Reading a nanobody interface against a DUF433 protein

The target is a DUF433 domain-containing protein from Cyanophyceae, with this sequence: MSQAVVNIGSLITTSPDLQSGRPIIAGTGTSVRRIVTLYKQGDSADKIVADKPYLTLAQVHAALAYYYANQQIIDQDLEAEATEYERLASQLS

Its site combines helices and loops. One helical stretch of the target places the acidic E81, E84 and E86 among the greasier Y85, L88 and L92. Another carries R34, T37 and Q41, while loops contribute Q19, R22 and G29 through S31.

The binder is a nanobody of 120 residues, starting from this sequence: QVQLVESGGGLVQPGGSLRLSCAASGFTFSDYFMTWVRQAPGKGPEWIAVITPEGLSKRTDSTKGRFTISRDNAKNTLYLQMTSLKPEDTALYYCAKLSFGGPSGFPIYRGPGTQVTVSS

In silico complex, binder last:
């Protein structure tokens, strides 16, 4: 059975019912911000797929492309997440 | 439906060790911050530790480094390794899923907990 041509735009999806509307890799539940977090920590796309074998290189690269196309919105979300994590972590000290 | 089921509690003597497990289902475990909380009778909840989706963790100073949070994303399981247990560690221990930045703040979904009792 031949593989159908993949629409790159369909690899990333958003819905109000999924992760509060955050962009995710379609069919996986893995959010773009999780991929971006790993990438900014120095992980290559190959390493990300090695650690998450249910993802494809196409899906990881689509998430990174989505990030660069929507960088300011996603960076703001990552900053808000980090701020809320730091608030919780300070309660542990 | 989000489900968290803790196990591994029980009666242990002071100085002993336990490893608590939290089996997760109904959500993409590897995408969420996870935490352990304990509640002793008549007291408010106490946060023990938090761990990021990527495996970075922070733990409360109150346990003096005796408890270690970890996760296995391939098995959808969260762990709390407890060592050098003391009677004051007696509590109901439960795991929780954290969602930061949601419309109502960061909602917390928790399991029913597993009892840890440290007594001679």
């Amino acid at each position: 059975m031949s593989q159908a041509v993949v629409n790159i735009g369909s690899l990333i999806t958003t819905s109000p019912d999924l992760q509060s509307g955050r962009p995710i890799i379609a069919g996986t539940g893995t959010s773009v911000r999780r991929i971006v977090t790993l990438y900014k920590q120095g992980d290559s796309a190959d390493k990300i797929v090695a650690d998450k074998p249910y993802l494809t290189l196409a899906q990881v690269h689509a998430a990174l492309a989505y990030y660069y196309a929507n960088q300011q919105i996603i960076d703001q979300d990552l900053e808000a997440e980090a701020t809320e994590y730091e608030r919780l972590a300070s309660q542990l000290s | 439906q989000v489900q968290l089921v803790e196990s591994g509690g029980g009666l242990v003597q002071p100085g002993g060790s336990l490893r608590l497990s939290c089996a997760a289902s109904g959500f993409t475990f590897s995408d969420y911050f996870m935490t352990w909380v304990r509640q002793a009778p008549g007291k408010g909840p106490e946060w023990i530790a938090v761990i990021t989706p990527e495996g970075l963790s922070k733990r409360t100073d109150s346990t003096k480094g005796r408890f270690t949070i970890s996760r296995d994303n391939a098995k959808n399981t969260l762990y709390l390794q407890m060592t050098s247990l003391k009677p004051e560690d007696t509590a109901l221990y439960y795991c929780a899923k954290l969602s930061f930045g949601g419309p109502s703040g960061f909602p917390i979904y928790r399991g029913p907990g597993t009892q840890v009792t440290v007594s001679s």

Residues are numbered sequentially along each chain, without an antibody numbering scheme. Mutations are always in the binder, whose three variable loops are CDR1, CDR2 and CDR3, and target residues are identified as such. Every structure and outcome here comes from prediction, with nothing measured. Each candidate is made from the best design so far, the incumbent, and compared with it.

What happens with D31N in CDR1 and G105A in CDR3? Computed binding goes down sharply, and the candidate has no reliable pose. In the incumbent, D31 hydrogen-bonds to target Q19 and S31 and rests against target T30 and R34, while G105 has no steady partner. Asparagine keeps the size of aspartate but loses the charge and turns an acceptor into a donor. That may upset this polar network, although the alanine could also contribute.

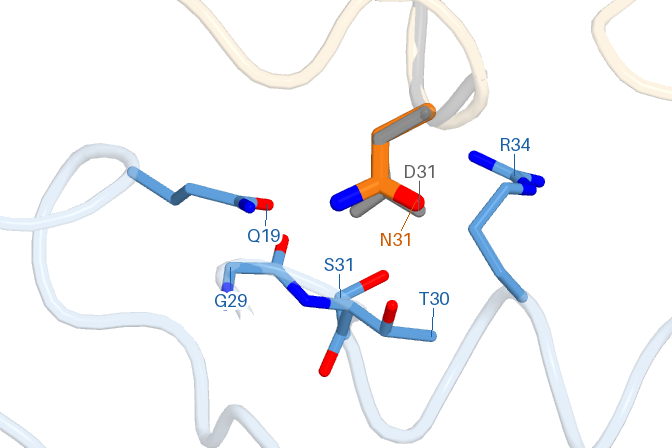
D31N is overlaid on the incumbent's pose near target Q19, S31 and R34, with the old side chain gray, the new one orange and target residues blue. Only one of the repeated predictions is pictured each time, with dashes for its possible hydrogen bonds; the discussion ignores those that don't recur across predictions.

How does D31N fare when paired with E54D in CDR2? Predicted affinity is again far lower, so the starting design stays. Its E54 forms a salt bridge with target R34 and lies against target T37 and L38. Aspartate has the same charge but one carbon less reach. No dependable structure emerges to check this, and the shared D31N remains a suspect in both candidates.

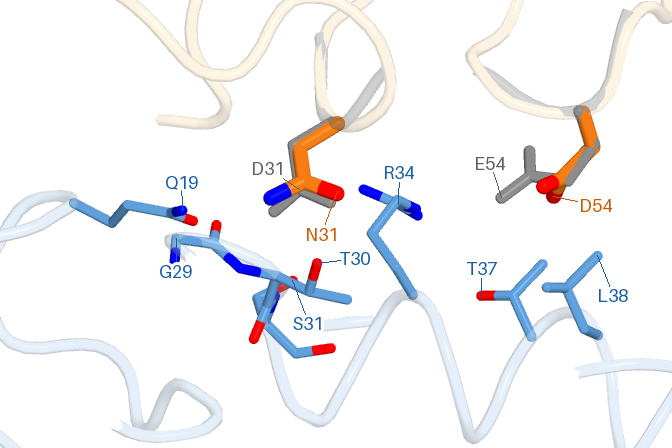
E54D and D31N are overlaid on the incumbent's pose, with target Q19, S31, R34 and T37.

What do G101R, S104R and G105F do together in CDR3? Computed binding goes up greatly. Positions 104 and 105 previously had no stable contacts. Now R104 makes a salt bridge with target E84, despite sitting near the positive target R87, and F105 nestles against target E81, E84, Y85 and L88. The backbone hydrogen bond to target E84 passes from position 101 to 105, leaving R101 just grazing target S20. Covering the helix with an aromatic ring plausibly helps, though no mutation is tested alone. All three carry forward.

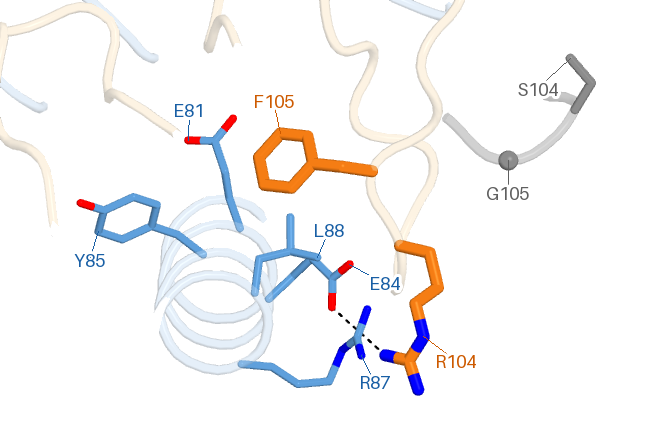
G105F and S104R appear with target E81, E84, Y85, R87 and L88.

What follows from E54D and K58A in CDR2, plus F100G in CDR3? The combination is computed to be strongly unfavorable, with no trustworthy placement on the target. The incumbent's F100 lies against target A80, E81 and E84, and its backbone hydrogen-bonds to target R22. Glycine removes the ring and loosens the loop. The other mutations shorten the side chains that reach target R34 and A89, so the blame cannot be divided.

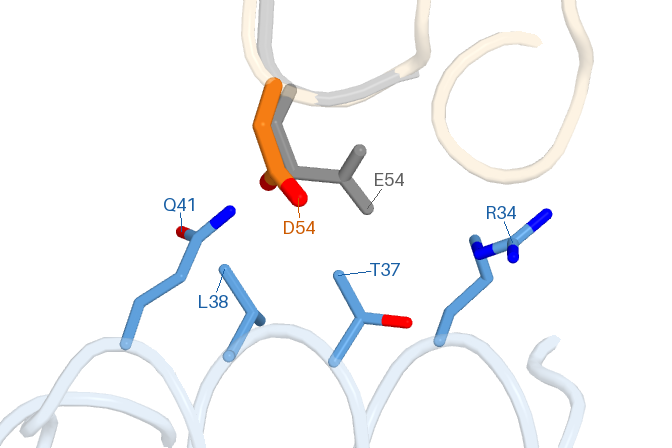
E54D is laid onto the incumbent's pose beside target R34, T37, L38 and Q41.

How about S57T in CDR2 with F100P and F105I in CDR3? Predicted affinity is much lower. I105 keeps target E84 and L88 but no longer reaches target E81 or Y85. P100 trades the phenylalanine's contacts for a backbone hydrogen bond to target S20, and T57 gains one to target Y85. These new bonds apparently cannot make up for removing two broad aromatic surfaces.

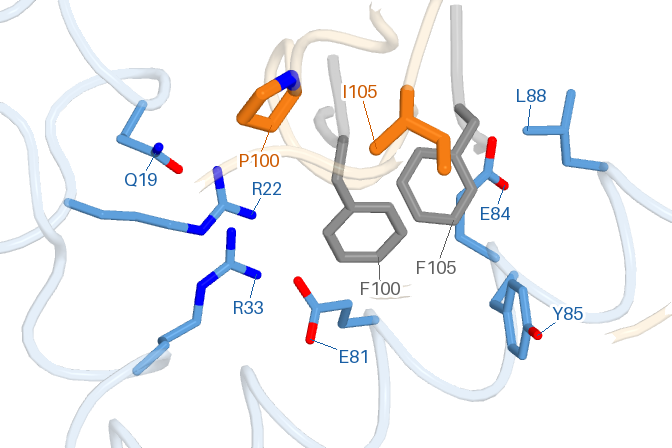
F105I and F100P are shown with target R22, E81, E84, Y85 and L88.

What comes of changing CDR2 alone, with T52L, E54D and K58H? Computed binding drops steeply. L52 still touches target Y85, and H58 adds that tyrosine to its contact with target A89. D54, however, only brushes target R34 and Q41, and the salt bridge is gone. Binder D31 also loses a hydrogen bond to target S31. A loosened polar patch may outweigh the extra packing.

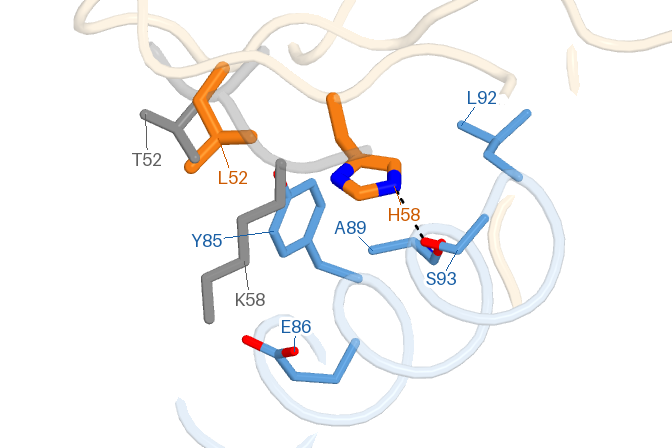
K58H and T52L are drawn with target Y85, E86 and A89.

Where do L56I and K58L in CDR2, with F105H in CDR3, lead? They give far lower predicted affinity and no settled pose. In the incumbent, the L56 backbone hydrogen-bonds to target Y85, and K58 touches target A89. Histidine keeps a ring at 105, but a smaller, more polar one that may suit target Y85 and L88 less well. The two CDR2 mutations could share the cost.

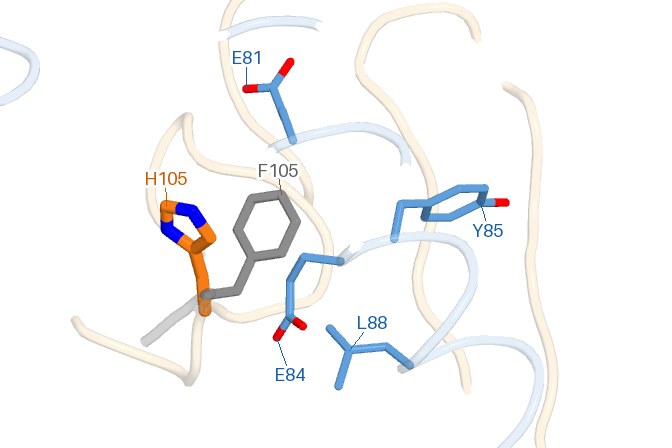
F105H is overlaid on the incumbent's pose among target E81, E84, Y85 and L88.

What is the effect of S57I in CDR2 with F100G and R104S in CDR3? Computed binding goes down heavily, and the binder cannot be placed with confidence. The mutations remove the ring beside target A80 and E81 and the charge that pairs with target E84. They also add bulk where S57 only skims target Y85. Stripping two CDR3 side chains from the helix is a likely explanation.

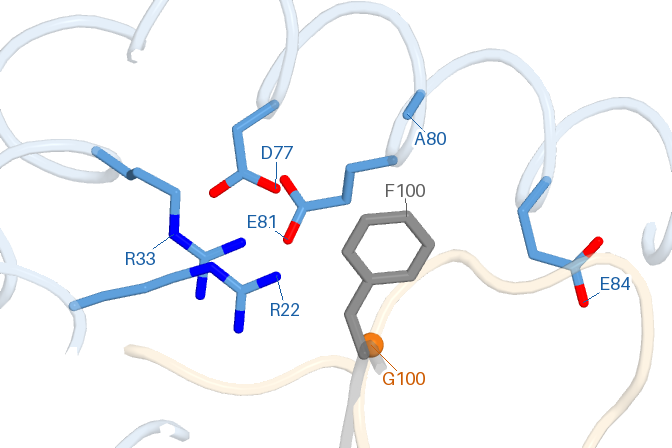
F100G is set on the incumbent's pose with target R22, A80, E81 and E84.

How does the binder respond to Y32A and F33P in CDR1, plus L56Y in CDR2? This set is computed to be highly unfavorable, and its pose is uncertain. The incumbent's Y32 leans on target Q19, and F33 on target E81 and Y85. Both rings disappear, and proline may distort the backbone near binder D31. A larger residue at 56 might also disturb that position's backbone bond to target Y85.

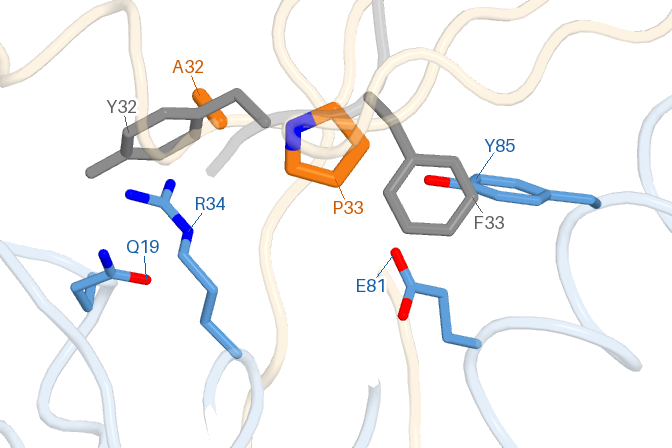
F33P and Y32A appear with target Q19, R34, E81 and Y85.

What about V50Q in CDR2 and F100K in CDR3? Predicted affinity is far lower, with no reliable complex to inspect. V50 normally sits against target Y85 and L92, a greasy setting for a polar amide. Lysine at 100 might seem a match for target E81 and E84, but its flexible chain probably cannot reproduce a ring's packing. Either mutation could be responsible.

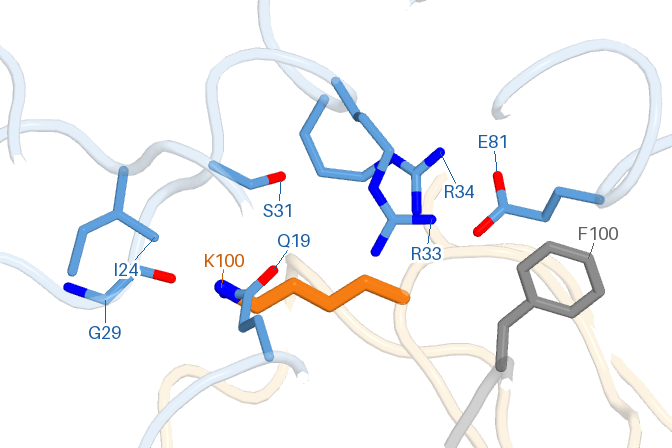
F100K is overlaid on the incumbent's pose near target Q19, R33, R34 and E81.

What do V50S in CDR2 and F105L in CDR3 bring? Computed binding goes down by a wide margin. S50 hydrogen-bonds to target Y85 but gives up the valine's contact with target L92. L105 holds target E84, Y85 and L88 while losing target E81. Elsewhere, binder F100 loses its backbone bond to target R22, and binder Y32 leaves target Q19. The smaller side chains may shift how the whole binder sits.

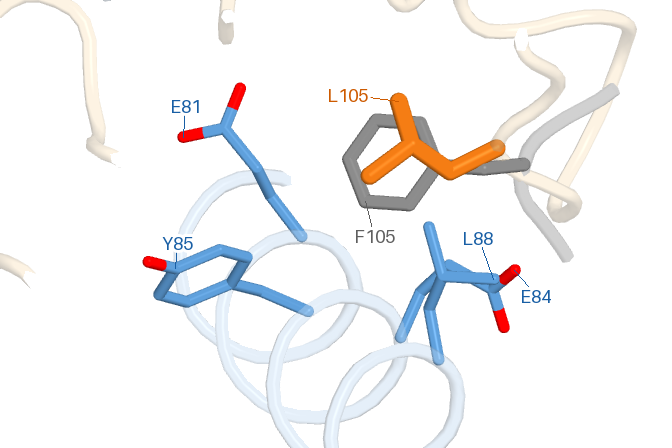
F105L is shown with target E81, E84, Y85 and L88.

How do D31E in CDR1 and E54Y and S57M in CDR2 compare with the incumbent? Their predicted affinity is much lower, and no convincing pose results. Glutamate preserves the charge at 31 but may overshoot the hydrogen bonds to target Q19 and S31. Tyrosine at 54 cannot form the salt bridge with target R34, and methionine enlarges a residue that hardly meets target Y85.

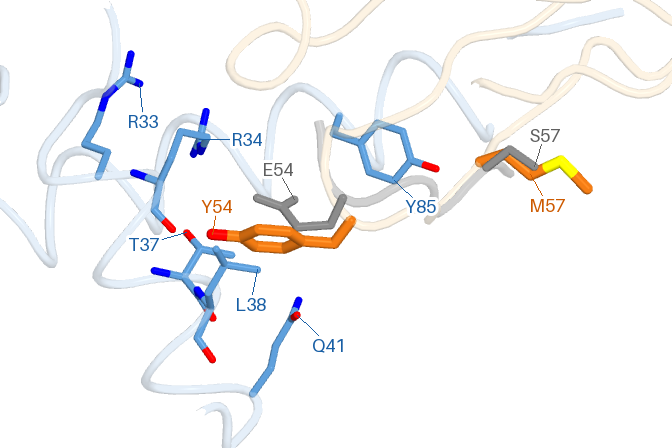
E54Y and S57M are laid onto the incumbent's pose with target R34, T37, Q41 and Y85.

What if E54Y comes with only T52S, also in CDR2? Computed binding again falls a long way, leaving the pose unresolved. Serine removes a methyl group from a residue touching target Y85, while tyrosine puts a bulky neutral ring where an acid paired with target R34. E54Y is the more drastic change and the likelier cause, but it is not isolated.

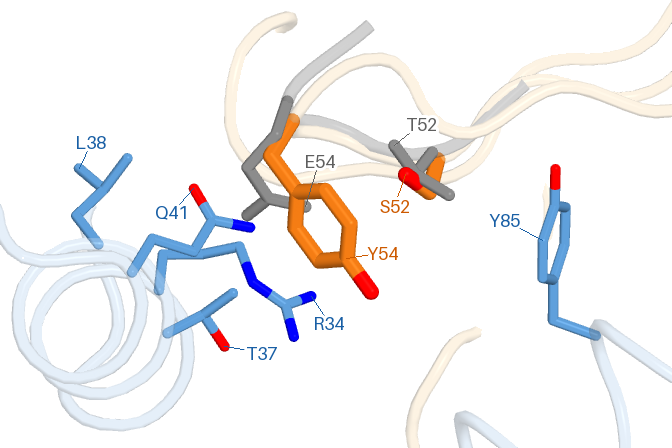
E54Y and T52S are set on the incumbent's pose near target R34, Q41 and Y85.

What happens on adding two acids, S57D in CDR2 and G102D in CDR3? The pair is computed to be very unfavorable and yields no dependable pose. S57 and G102 make only glancing contact with target Y85 and R22, respectively, so the contacts explain little. Repulsion from the target's acidic helix or the loss of glycine's flexibility might be involved.

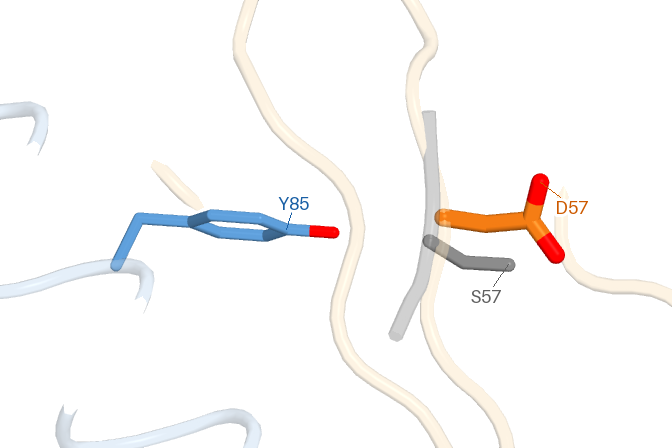
S57D is drawn with target Y85.

How do K58A in CDR2 and I108V in CDR3 fare? Predicted affinity is higher, and both mutations enter the incumbent. A58 touches target A89 just as lysine did, and neither residue at 108 has a lasting target contact, so the contacts do not explain the gain. The result does suggest that the earlier loss with K58A owed more to its companions, E54D and F100G.

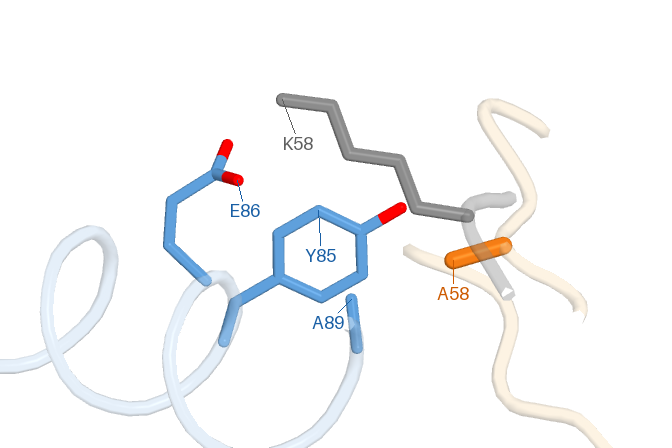
K58A appears with target Y85, E86 and A89.

What results from D31E in CDR1 with P53W and S57E in CDR2? Computed binding goes down markedly. E31 gains a salt bridge with target R34 but loses the hydrogen bonds to target Q19 and S31. W53 keeps the proline's contact with target R34 and adds target T37, while E57 still only grazes target Y85. The aspartate's close-fitting network may be worth more than these additions, though replacing proline could also reshape CDR2.

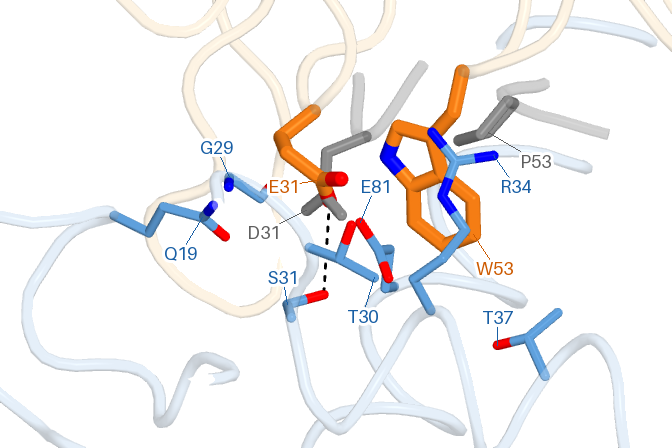
D31E and P53W are shown with target Q19, S31, R34 and T37.

And D31T and F33Y in CDR1, together with P53K in CDR2? Predicted affinity is far lower, without a credible pose. Threonine removes the carboxylate beside target Q19 and S31, tyrosine adds a hydroxyl to the ring touching target E81 and Y85, and lysine brings positive charge toward target R34. Each is a plausible liability.

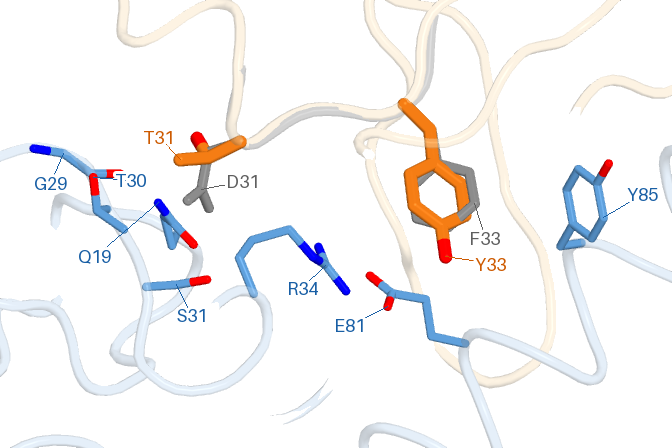
D31T and F33Y are overlaid on the incumbent's pose with target Q19, S31, E81 and Y85.

What do T52R in CDR2 and R101G and R104Y in CDR3 produce? Computed binding goes up, and all three are kept. R52 stays against target Y85 and adds a salt bridge with target E86. G101 has no steady contact, and Y104 only brushes target E84 and R87, giving up a salt bridge but removing a close pairing of positive charges. Binder E54 exchanges its salt bridge with target R34 for a hydrogen bond to target Q41, and binder T28 gains one to the backbone of target G29. Better placement of positive charge may explain the joint gain.

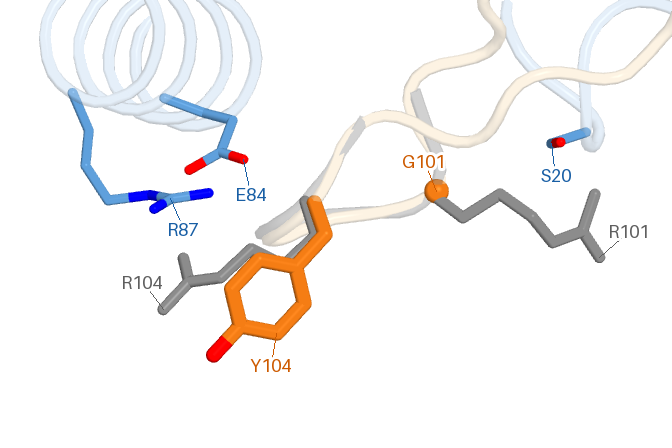
R104Y and R101G are drawn with target S20, E84 and R87.

What is the outcome of I51W in CDR2 with F100D and P103H in CDR3? The candidate is computed to be strongly unfavorable. D100 touches target Q19 and makes backbone hydrogen bonds to target R22 and R33, but the packing against target A80, E81 and E84 is lost. W51 finds no stable partner, and H103 scarcely reaches the helix. CDR1 also rearranges, with D31 leaving target Q19 and gaining target K52. Losing the F100 ring again seems the likeliest cost.

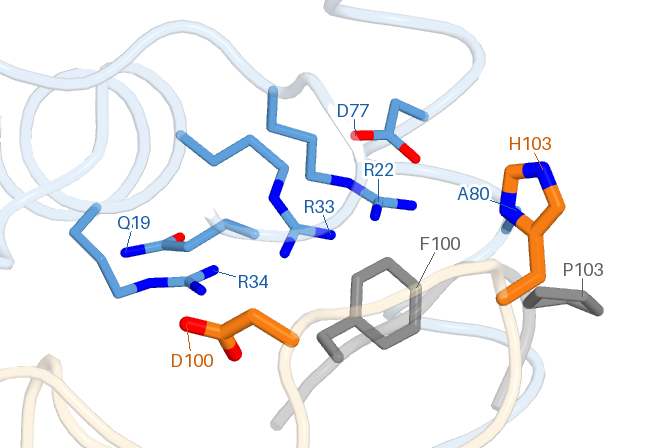
F100D and P103H appear with target Q19, R22, R33 and A80.

The best design overall carries T52R, K58A, S104Y, G105F and I108V relative to the start, with glycine back at 101. Its predicted affinity is far higher than the starting design's, and its interface is modelled with confidence.

Its sequence is: QVQLVESGGGLVQPGGSLRLSCAASGFTFSDYFMTWVRQAPGKGPEWIAVIRPEGLSARTDSTKGRFTISRDNAKNTLYLQMTSLKPEDTALYYCAKLSFGGPYFFPVYRGPGTQVTVSS

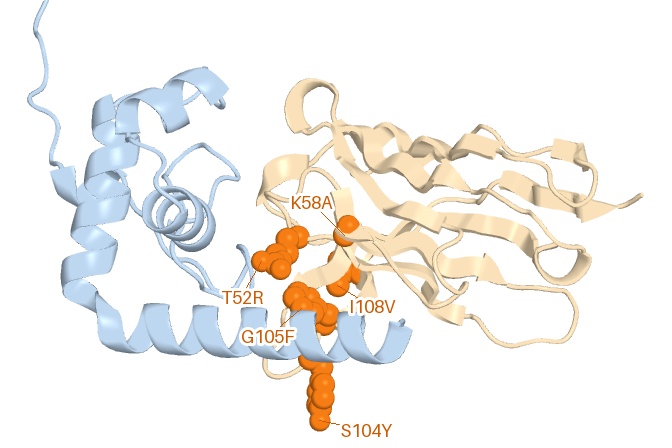
The whole final complex shows the target in pale blue and the binder in pale orange, with side chains that differ from the start as orange spheres.

Against this target, the predictions favor aromatic cover along the helix running from target A80 to L88. Binder F33, F100 and F105 supply it, supported by V50 on target Y85 and framework W47 on target L88. At the polar patch, they favor the short acid D31, hydrogen-bonded to target Q19 and S31, with P53 against target R34. Glutamate suits position 54, perhaps for its reach, since its salt bridge is dispensable. The best design also has arginine at 52, paired with target E86, and a small residue at 58.

The predictions argue against replacing the three phenylalanines, even with leucine or isoleucine at 105. They also disfavor asparagine, glutamate or threonine at 31, aspartate or tyrosine at 54, polar residues at 50 and larger ones at 57. Because these mutations all come in combinations, the firmest preferences are those that recur across different candidates: aspartate at 31, glutamate at 54, and phenylalanine at 100 and 105.